The target is a cytochrome c5 family protein from Pseudomonadota, possibly a single domain of it.

Target sequence: MMRRLLLVPAVLLLAACQSEPPPAKPLTPEQSAALKPAGVRLAGLYEQACKSCHTVPDTGAPLTGDRTQWDARWAKGEAALLESTIRGLNGMPAGGQCFACSPDDYTALIRFMAGRD

Starting nanobody, numbered sequentially along the chain: EVQLVESGGGLVQAGGSLRLSCAASGFTSPRPMSYWYRQAPGKEREWVAAINGNGYKFYADSVKGRFTISRDNSKNTVYLQMNSLKPEDTAVYYCNVHVRPNPGNSEDYWGQGTQVTVSS

In silico complex, binder last:
Amino acid sequence: MMRRLLLVPAVLLLAACQSEPPPAKPLTPEQSAALKPAGVRLAGLYEQACKSCHTVPDTGAPLTGDRTQWDARWAKGEAALLESTIRGLNGMPAGGQCFACSPDDYTALIRFMAGRD
Amino acid sequence: EVQLVESGGGLVQAGGSLRLSCAASGFTSPRPMSYWYRQAPGKEREWVAAINGNGYKFYADSVKGRFTISRDNSKNTVYLQMNSLKPEDTAVYYCNVHVRPNPGNSEDYWGQGTQVTVSS
Repeated sequence: MMRRLLLVPAVLLLAACQSEPPPAKPLTPEQSAALKPAGVRLAGLYEQACKSCHTVPDTGAPLTGDRTQWDARWAKGEAALLESTIRGLNGMPAGGQCFACSPDDYTALIRFMAGRD
Repeated sequence: EVQLVESGGGLVQAGGSLRLSCAASGFTSPRPMSYWYRQAPGKEREWVAAINGNGYKFYADSVKGRFTISRDNSKNTVYLQMNSLKPEDTAVYYCNVHVRPNPGNSEDYWGQGTQVTVSS
């Protein structure tokens, strides 16, 4: 179910401003690949462990920043997403191959990829 | 040439404790990502605990506060200390190790399993 977006009707004023952002749109792999988390540590972990699968098509992995792919997964809850990341899921290897991530690192990476940071 | 051997399983009364060991050999990496899984009869294998190369530990909700994963690098052995055991913990427990021999690839190794039976 799409998030409710409030659009100011253009019919009344033609130049009316929107009161809420437009609905989420899919990202291209190039748009997804341009995103990076804040901070040198988190950006390094993301580059080494997550980016190669989460910014290319046809891996089965939801694209980083693409809320049309992430919203249903996010609805499962952060704890469930962390557990799936740690134990592995389908084509995602256990731990996402992040041999150095702390629990806080995982939480931050998941929020970043899901567009919730 | 990589081998994982679990030990320490057995029969124990509810409320008791067991310590499982997973001895690893044949690895070239000193800090693999190590996991414990378990499988009860008629159920799918489920994740129990993990320890990564930096020593951060992770637990399934069902075992938090009762189980502790640890590693002794000098013995290439991963442990699972299981306290306050319940009949629901009855399962074959498997050691699982991930290593990354090449960028963009990982290898996944499993032991043969050790039986844990918790009687009420």

Nothing here is measured in a laboratory: every structure and every outcome is a computational prediction.

The binder bearing F58I, in CDR2, is predicted to engage the target less tightly than the starting design does. The binder's F58 lies against target I86, S102, P103 and Y106, whereas the isoleucine variant cannot be placed with confidence. Isoleucine is also hydrophobic, so the likely problem is shape: a branched chain cannot stand in for a broad, flat ring.

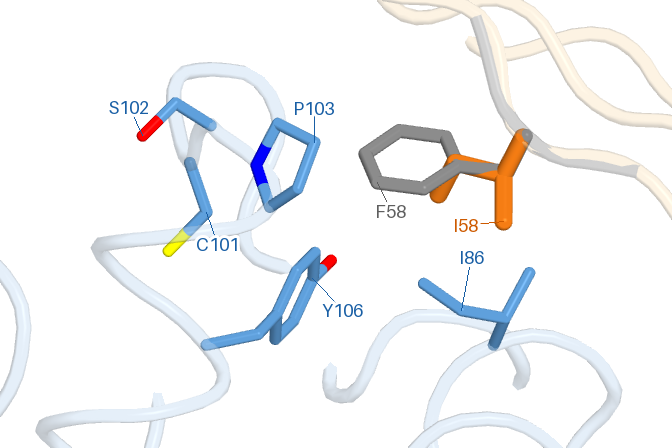
F58I overlaid on the earlier pose near target I86, P103 and Y106, with the old side chain gray, the new one orange and target residues blue. The close-ups each come from a single predicted structure, whose polar contacts are dashed; the discussion ignores those that don't recur across predictions.

For the R31D variant, the predicted strength of binding grows. Neither arginine nor aspartate makes a steady contact with the target from this CDR1 position, so contacts do not explain the gain. The charge reversal may act indirectly. R31D is carried forward, and this design becomes the incumbent, the best so far.

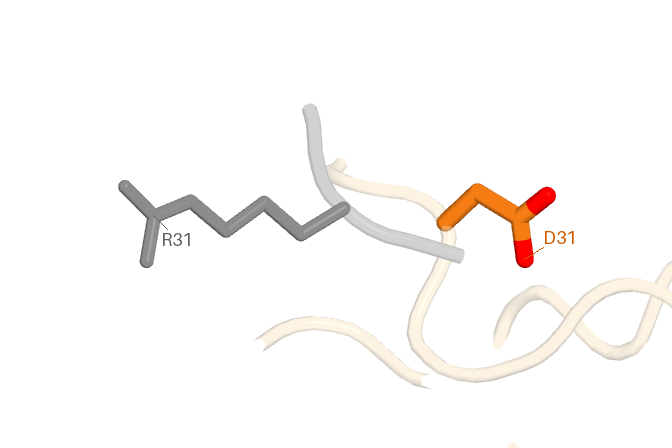
R31D, with the old binder overlaid on the new pose and no target residue close enough to draw.

Upon G53A, the complex is expected to form about as readily as before. The binder's G53, in CDR2, only grazes target F99. Alanine rests against that residue and makes a backbone-to-backbone hydrogen bond with it, while binder M33 loses touch with target G95. These changes may offset each other, and glycine stays.

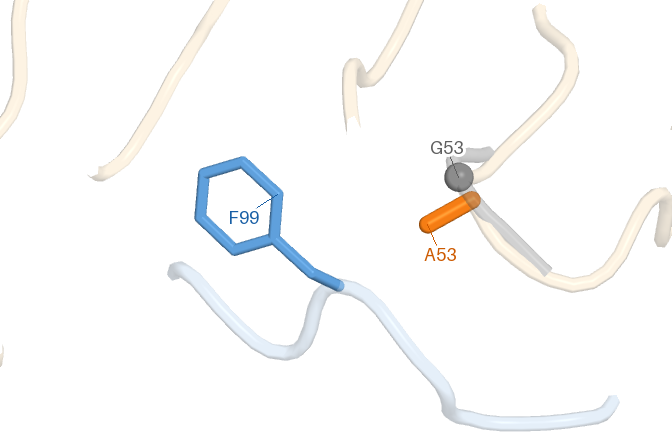
G53A beside target F99.

Variant Y35E brings a large loss of predicted affinity. The binder's Y35, in CDR1, lies against target I86 and A94 and hydrogen-bonds to the I86 backbone. With glutamate, no reliable binding arrangement emerges. A shorter, charged side chain probably suits neither the nonpolar neighbors nor the reach to that backbone.

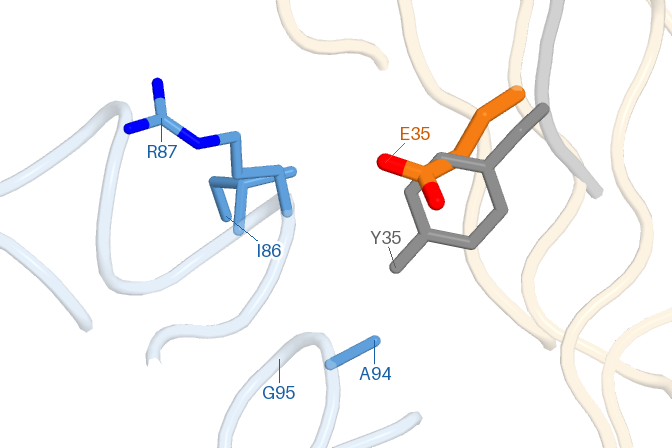
Y35E near target I86, R87, A94 and G95.

The binder bearing Y56N is predicted to hold the target far less tightly than the incumbent does, and its placement becomes uncertain. The binder's Y56, in CDR2, covers target C101, S102 and P103. Aromatic rings pack well against proline and stretches of backbone, and a small amide presumably offers too little surface.

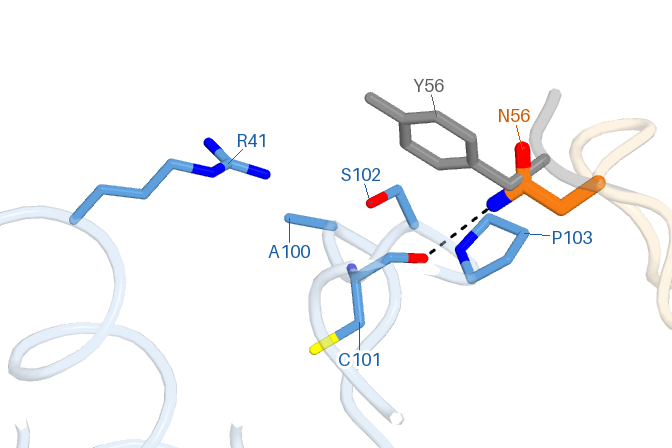
Y56N near target A100, C101, S102 and P103.

For the F58Q variant, the computed strength of binding shrinks sharply, and no dependable model of the complex results. Glutamine puts a flexible, polar chain where the binder's ring meets target I86, P103 and Y106. It likely gives up nonpolar packing while bringing in an amide that needs hydrogen-bond partners.

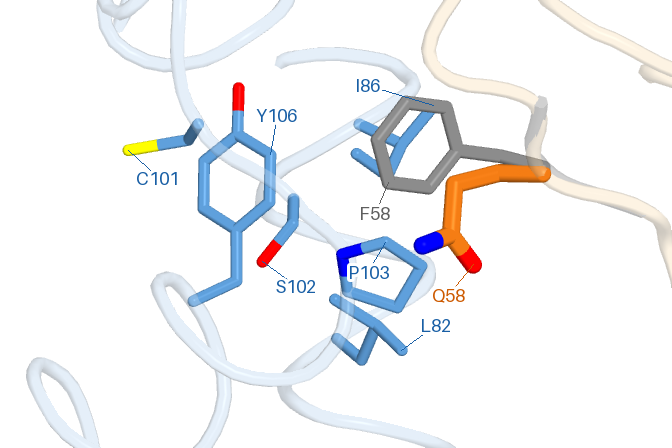
F58Q overlaid on the earlier pose near target L82, I86, P103 and Y106.

Upon F58P, the complex is predicted to form much less readily, with no clear docking position. Proline is probably too compact to span the target surface from I86 to P103. It also removes a backbone NH and restricts the chain, which may disturb the binder's own strand.

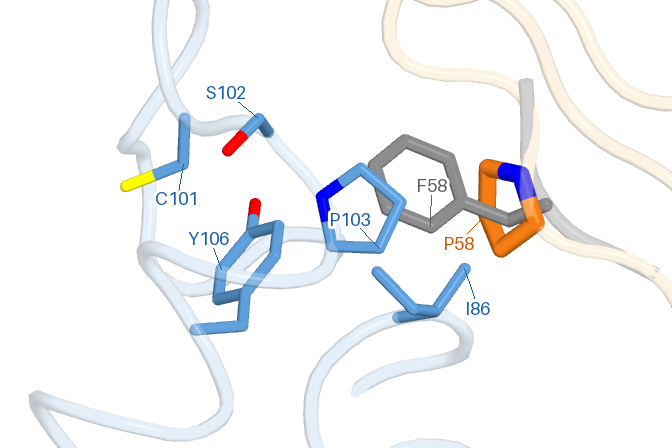
F58P overlaid on the earlier pose near target I86, P103 and Y106.

Variant A50P gives a large drop in predicted affinity and cannot be docked reliably. The binder's A50, at the base of CDR2, only brushes target I86, so losing that contact hardly explains the result. More plausibly, proline distorts the strand that supports the loop.

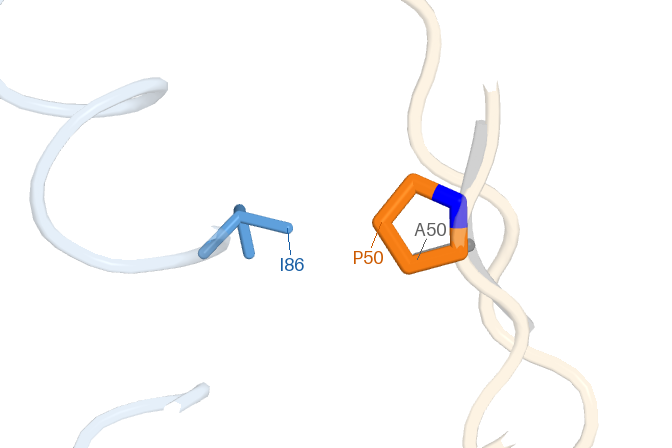
A50P overlaid on the earlier pose beside target I86.

The binder bearing Y56S is expected to grip the target far more weakly than the incumbent does. Serine keeps a hydroxyl but discards the ring that covers target C101, S102 and P103, and the binding geometry is again unresolved. As with asparagine, polarity appears to be no replacement for surface area.

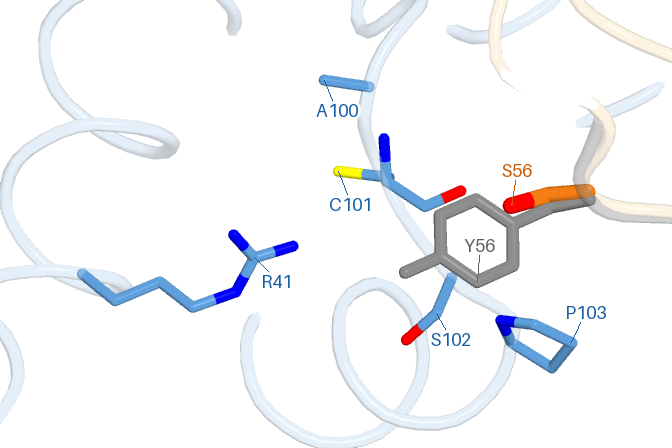
Y56S overlaid on the earlier pose near target C101, S102 and P103.

For the P32Y variant, the modelled strength of binding rises. Both proline and tyrosine make only glancing contact with target F99, and binder M33 loses its contact with target G95, so the contacts do not account for the gain. Removing proline may let CDR1 settle differently. P32Y joins R31D in the incumbent.

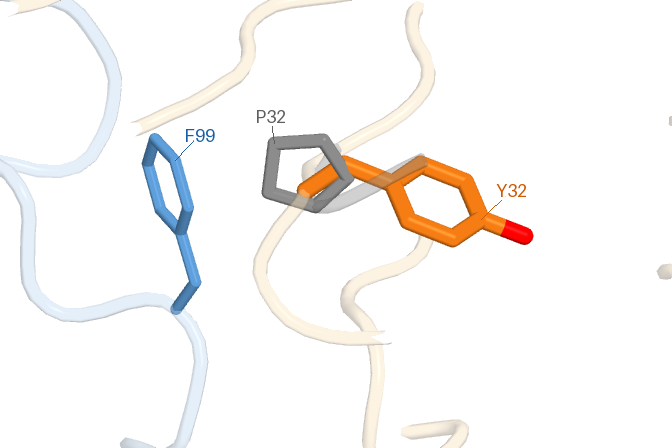
P32Y beside target F99.

Upon F58E, the complex is computed to form far less readily, and the binder finds no convincing position. In place of the ring, glutamate would set a negative charge against target I86, P103 and Y106. Stripping water from a carboxylate is costly, and this largely nonpolar patch probably offers little in return.

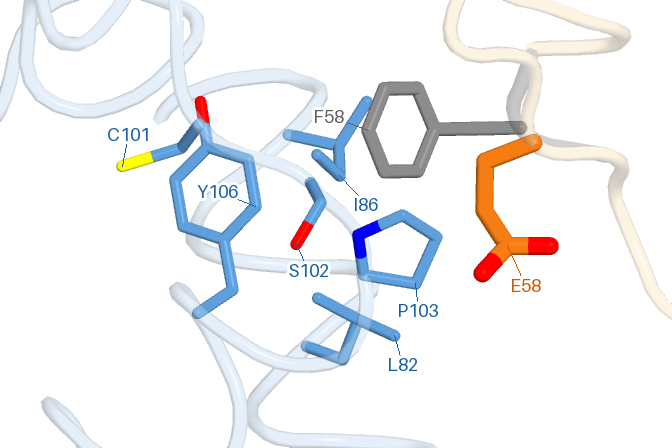
F58E overlaid on the earlier pose near target L82, I86, P103 and Y106.

Variant Y56F leaves predicted affinity about level. Phenylalanine covers target C101, S102 and P103 just as tyrosine does. Read alongside asparagine and serine, this suggests that the ring does the work at binder position 56 and the hydroxyl is dispensable. The incumbent keeps its tyrosine.

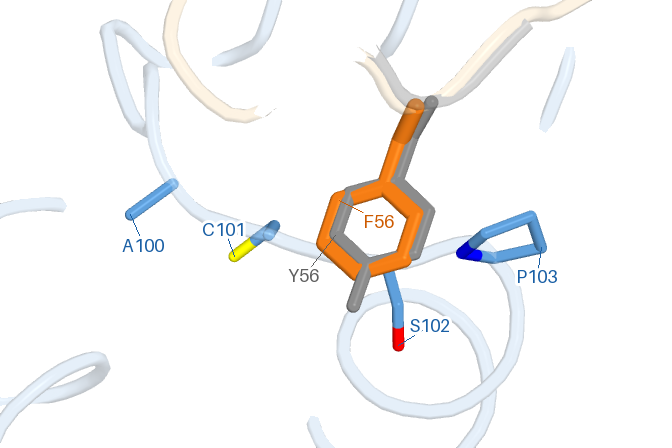
Y56F near target A100, C101, S102 and P103.

The binder bearing R100A is predicted to engage the target about as tightly as the incumbent does. The binder's R100, in CDR3, touches target Q97 and F99 and hydrogen-bonds to the Q97 backbone. Alanine keeps the packing without the bond. Meanwhile, binder H98 gains contact with target F99, and binder M33 loses target I86. The long, charged side chain seems to add little, though it is retained.

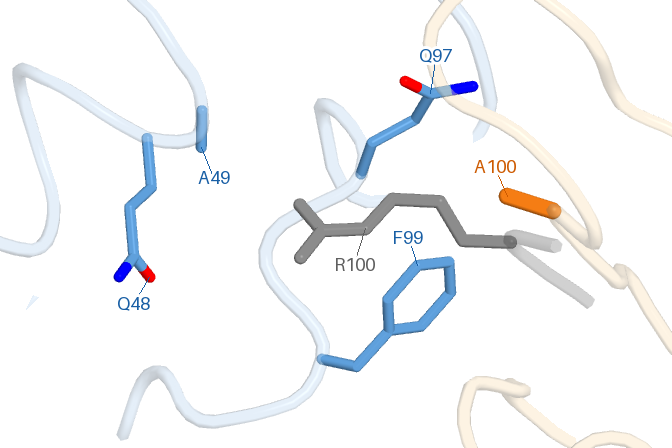
R100A near target Q97 and F99.

For the F58V variant, the expected strength of binding falls steeply, leaving no trustworthy arrangement of the two proteins. Valine is nonpolar but short, and probably cannot reach target I86, S102, P103 and Y106 together. As with isoleucine, hydrophobicity alone appears insufficient.

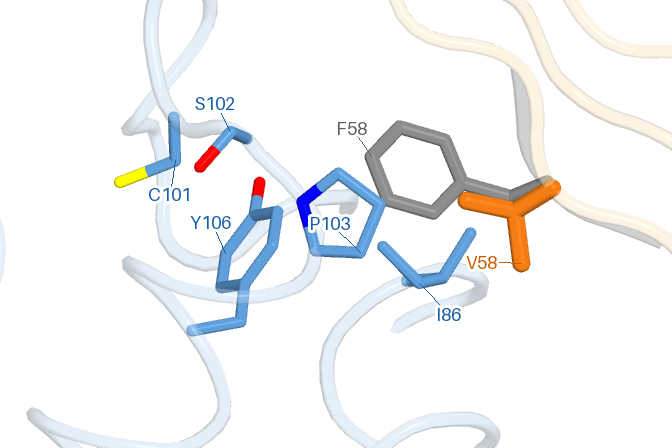
F58V overlaid on the earlier pose near target I86, P103 and Y106.

Upon N52W, the complex is predicted to form more readily. The binder's N52, in CDR2, touches target F99 and hydrogen-bonds to the C101 backbone. Tryptophan keeps these interactions and also packs against target I86, G95 and Y106, with further hydrogen bonds modelled to Y106 and the C98 backbone. Its large indole seems to fill space between the target's loop and helices, although its single NH is unlikely to sustain all those bonds at once.

The neighbors adjust as well. Binder M33 trades target I86 for Q97, binder Y37 packs against target R87, and binder N54 exchanges contact with target A100 for a hydrogen bond to the F99 backbone. Binder R100 loses its bond to target Q97. N52W is added to the incumbent.

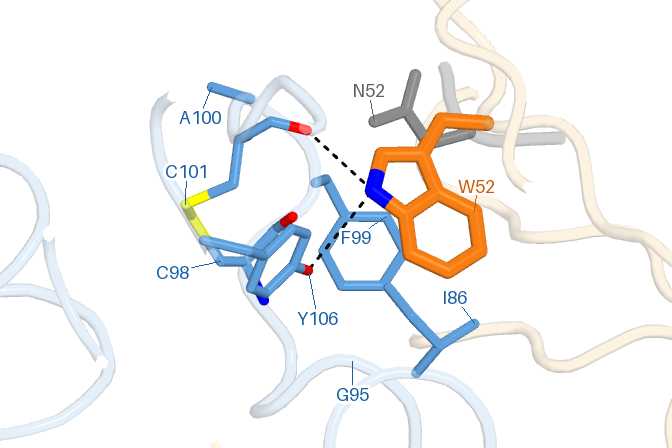
N52W among target I86, G95, C98, F99, C101 and Y106.

Variant M33T gives roughly unchanged predicted affinity. The binder's M33, in CDR1, reaches target G95, Q97 and F99, while the shorter threonine touches only F99. Binder H98 also loses contact with target A94. The missing contacts apparently contribute little, and methionine stays.

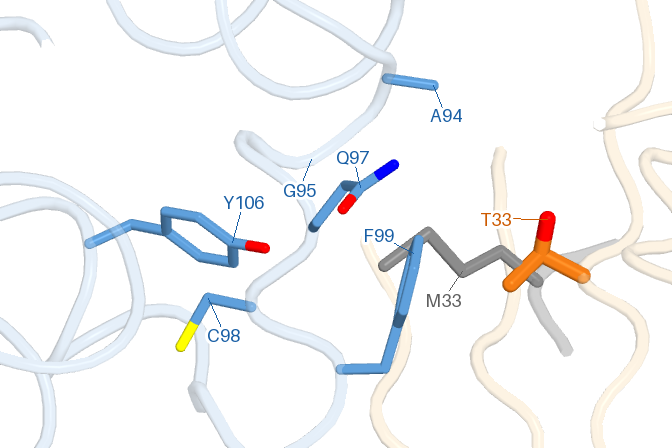
M33T near target G95, Q97 and F99.

The binder bearing F58L is predicted to bind much less tightly than the incumbent does, with no well-defined position on the target. Leucine approaches phenylalanine in size and hydrophobicity, but it is not flat. The result strengthens the inference that target I86, S102, P103 and Y106 call for an aromatic face.

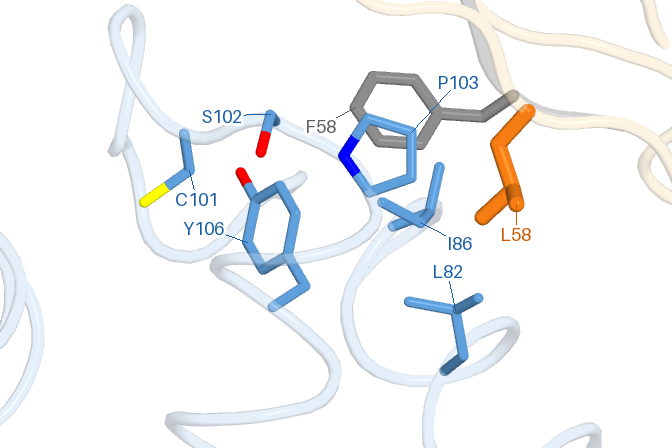
F58L overlaid on the earlier pose near target L82, I86, P103 and Y106.

For the W52F variant, the computed strength of binding declines. Phenylalanine still touches target Y106, but loses tryptophan's hydrogen bonds and its packing against target I86, G95 and F99. Contacts shift elsewhere, including new bonds from binder Y37 and N54 to the target backbone, without making up the difference. Indole's size, its NH or both probably matter, so tryptophan stays.

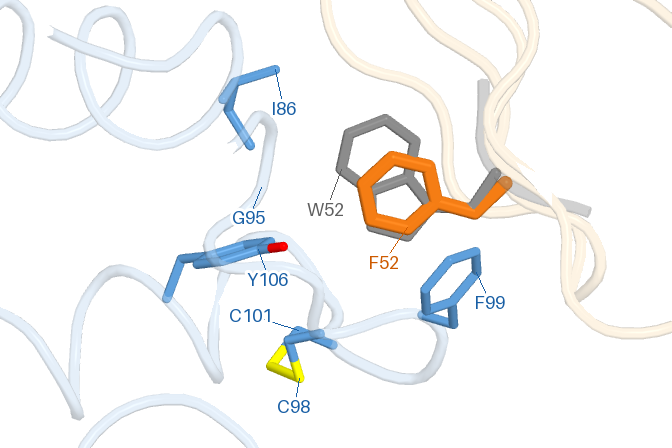
W52F among target I86, G95, C98, F99, C101 and Y106.

Variant Y35G produces a large loss of predicted affinity. Glycine makes no steady target contact, giving up both tyrosine's packing against target I86 and its hydrogen bond to that residue's backbone. Binder Y56 also slips off target P103. Together with the glutamate variant, this points to Y35 as an anchor, though neither separates the ring's role from the hydroxyl's.

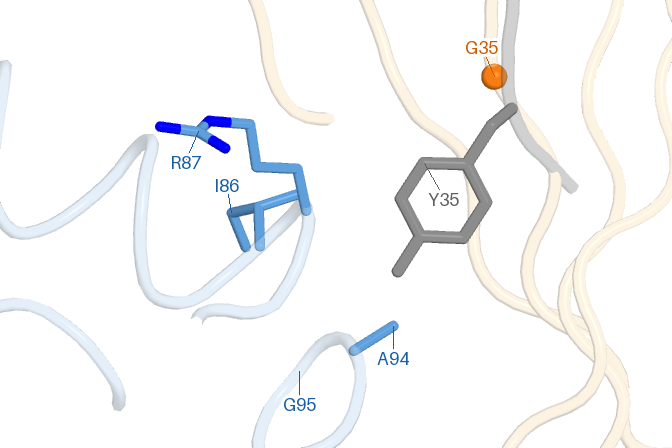
Y35G near target I86, R87, A94 and G95.

The best design overall carries R31D+P32Y+N52W. It is predicted to bind far better than the starting nanobody, with a confidently modelled interface in which binder D31 now touches target F99.

Final sequence: EVQLVESGGGLVQAGGSLRLSCAASGFTSPDYMSYWYRQAPGKEREWVAAIWGNGYKFYADSVKGRFTISRDNSKNTVYLQMNSLKPEDTAVYYCNVHVRPNPGNSEDYWGQGTQVTVSS

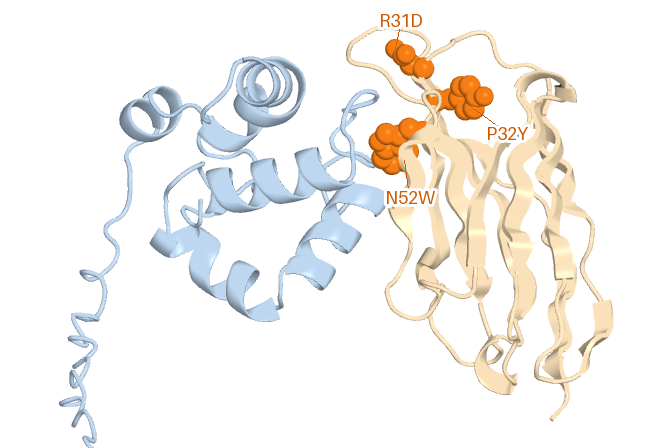
The final complex, with the target pale blue, the binder pale orange and the side chains that differ from the start as orange spheres.

For this target, the predictions favor aromatic side chains spread over helical residues I86, P103 and Y106 and the loop from G95 to S102. The binder does best with phenylalanine at 58 against target I86, P103 and Y106, tyrosine at 35 packing on and hydrogen-bonding to target I86, and tryptophan at 52 bridging helices and loop. Binder position 56 needs a ring over target C101 to P103, and either tyrosine or phenylalanine serves. Binder framework residues W47 and Y37 also lie against the helix bearing target R87, but their importance is untested.

The predictions also favor aspartate at binder position 31 and tyrosine at 32, for reasons the contacts leave open, and they tolerate threonine at 33 and alanine at 53 or 100. They argue against aliphatic, polar or charged replacements at 58, small polar residues at 56, glutamate or glycine at 35, a smaller ring at 52, and proline at 50 or 58.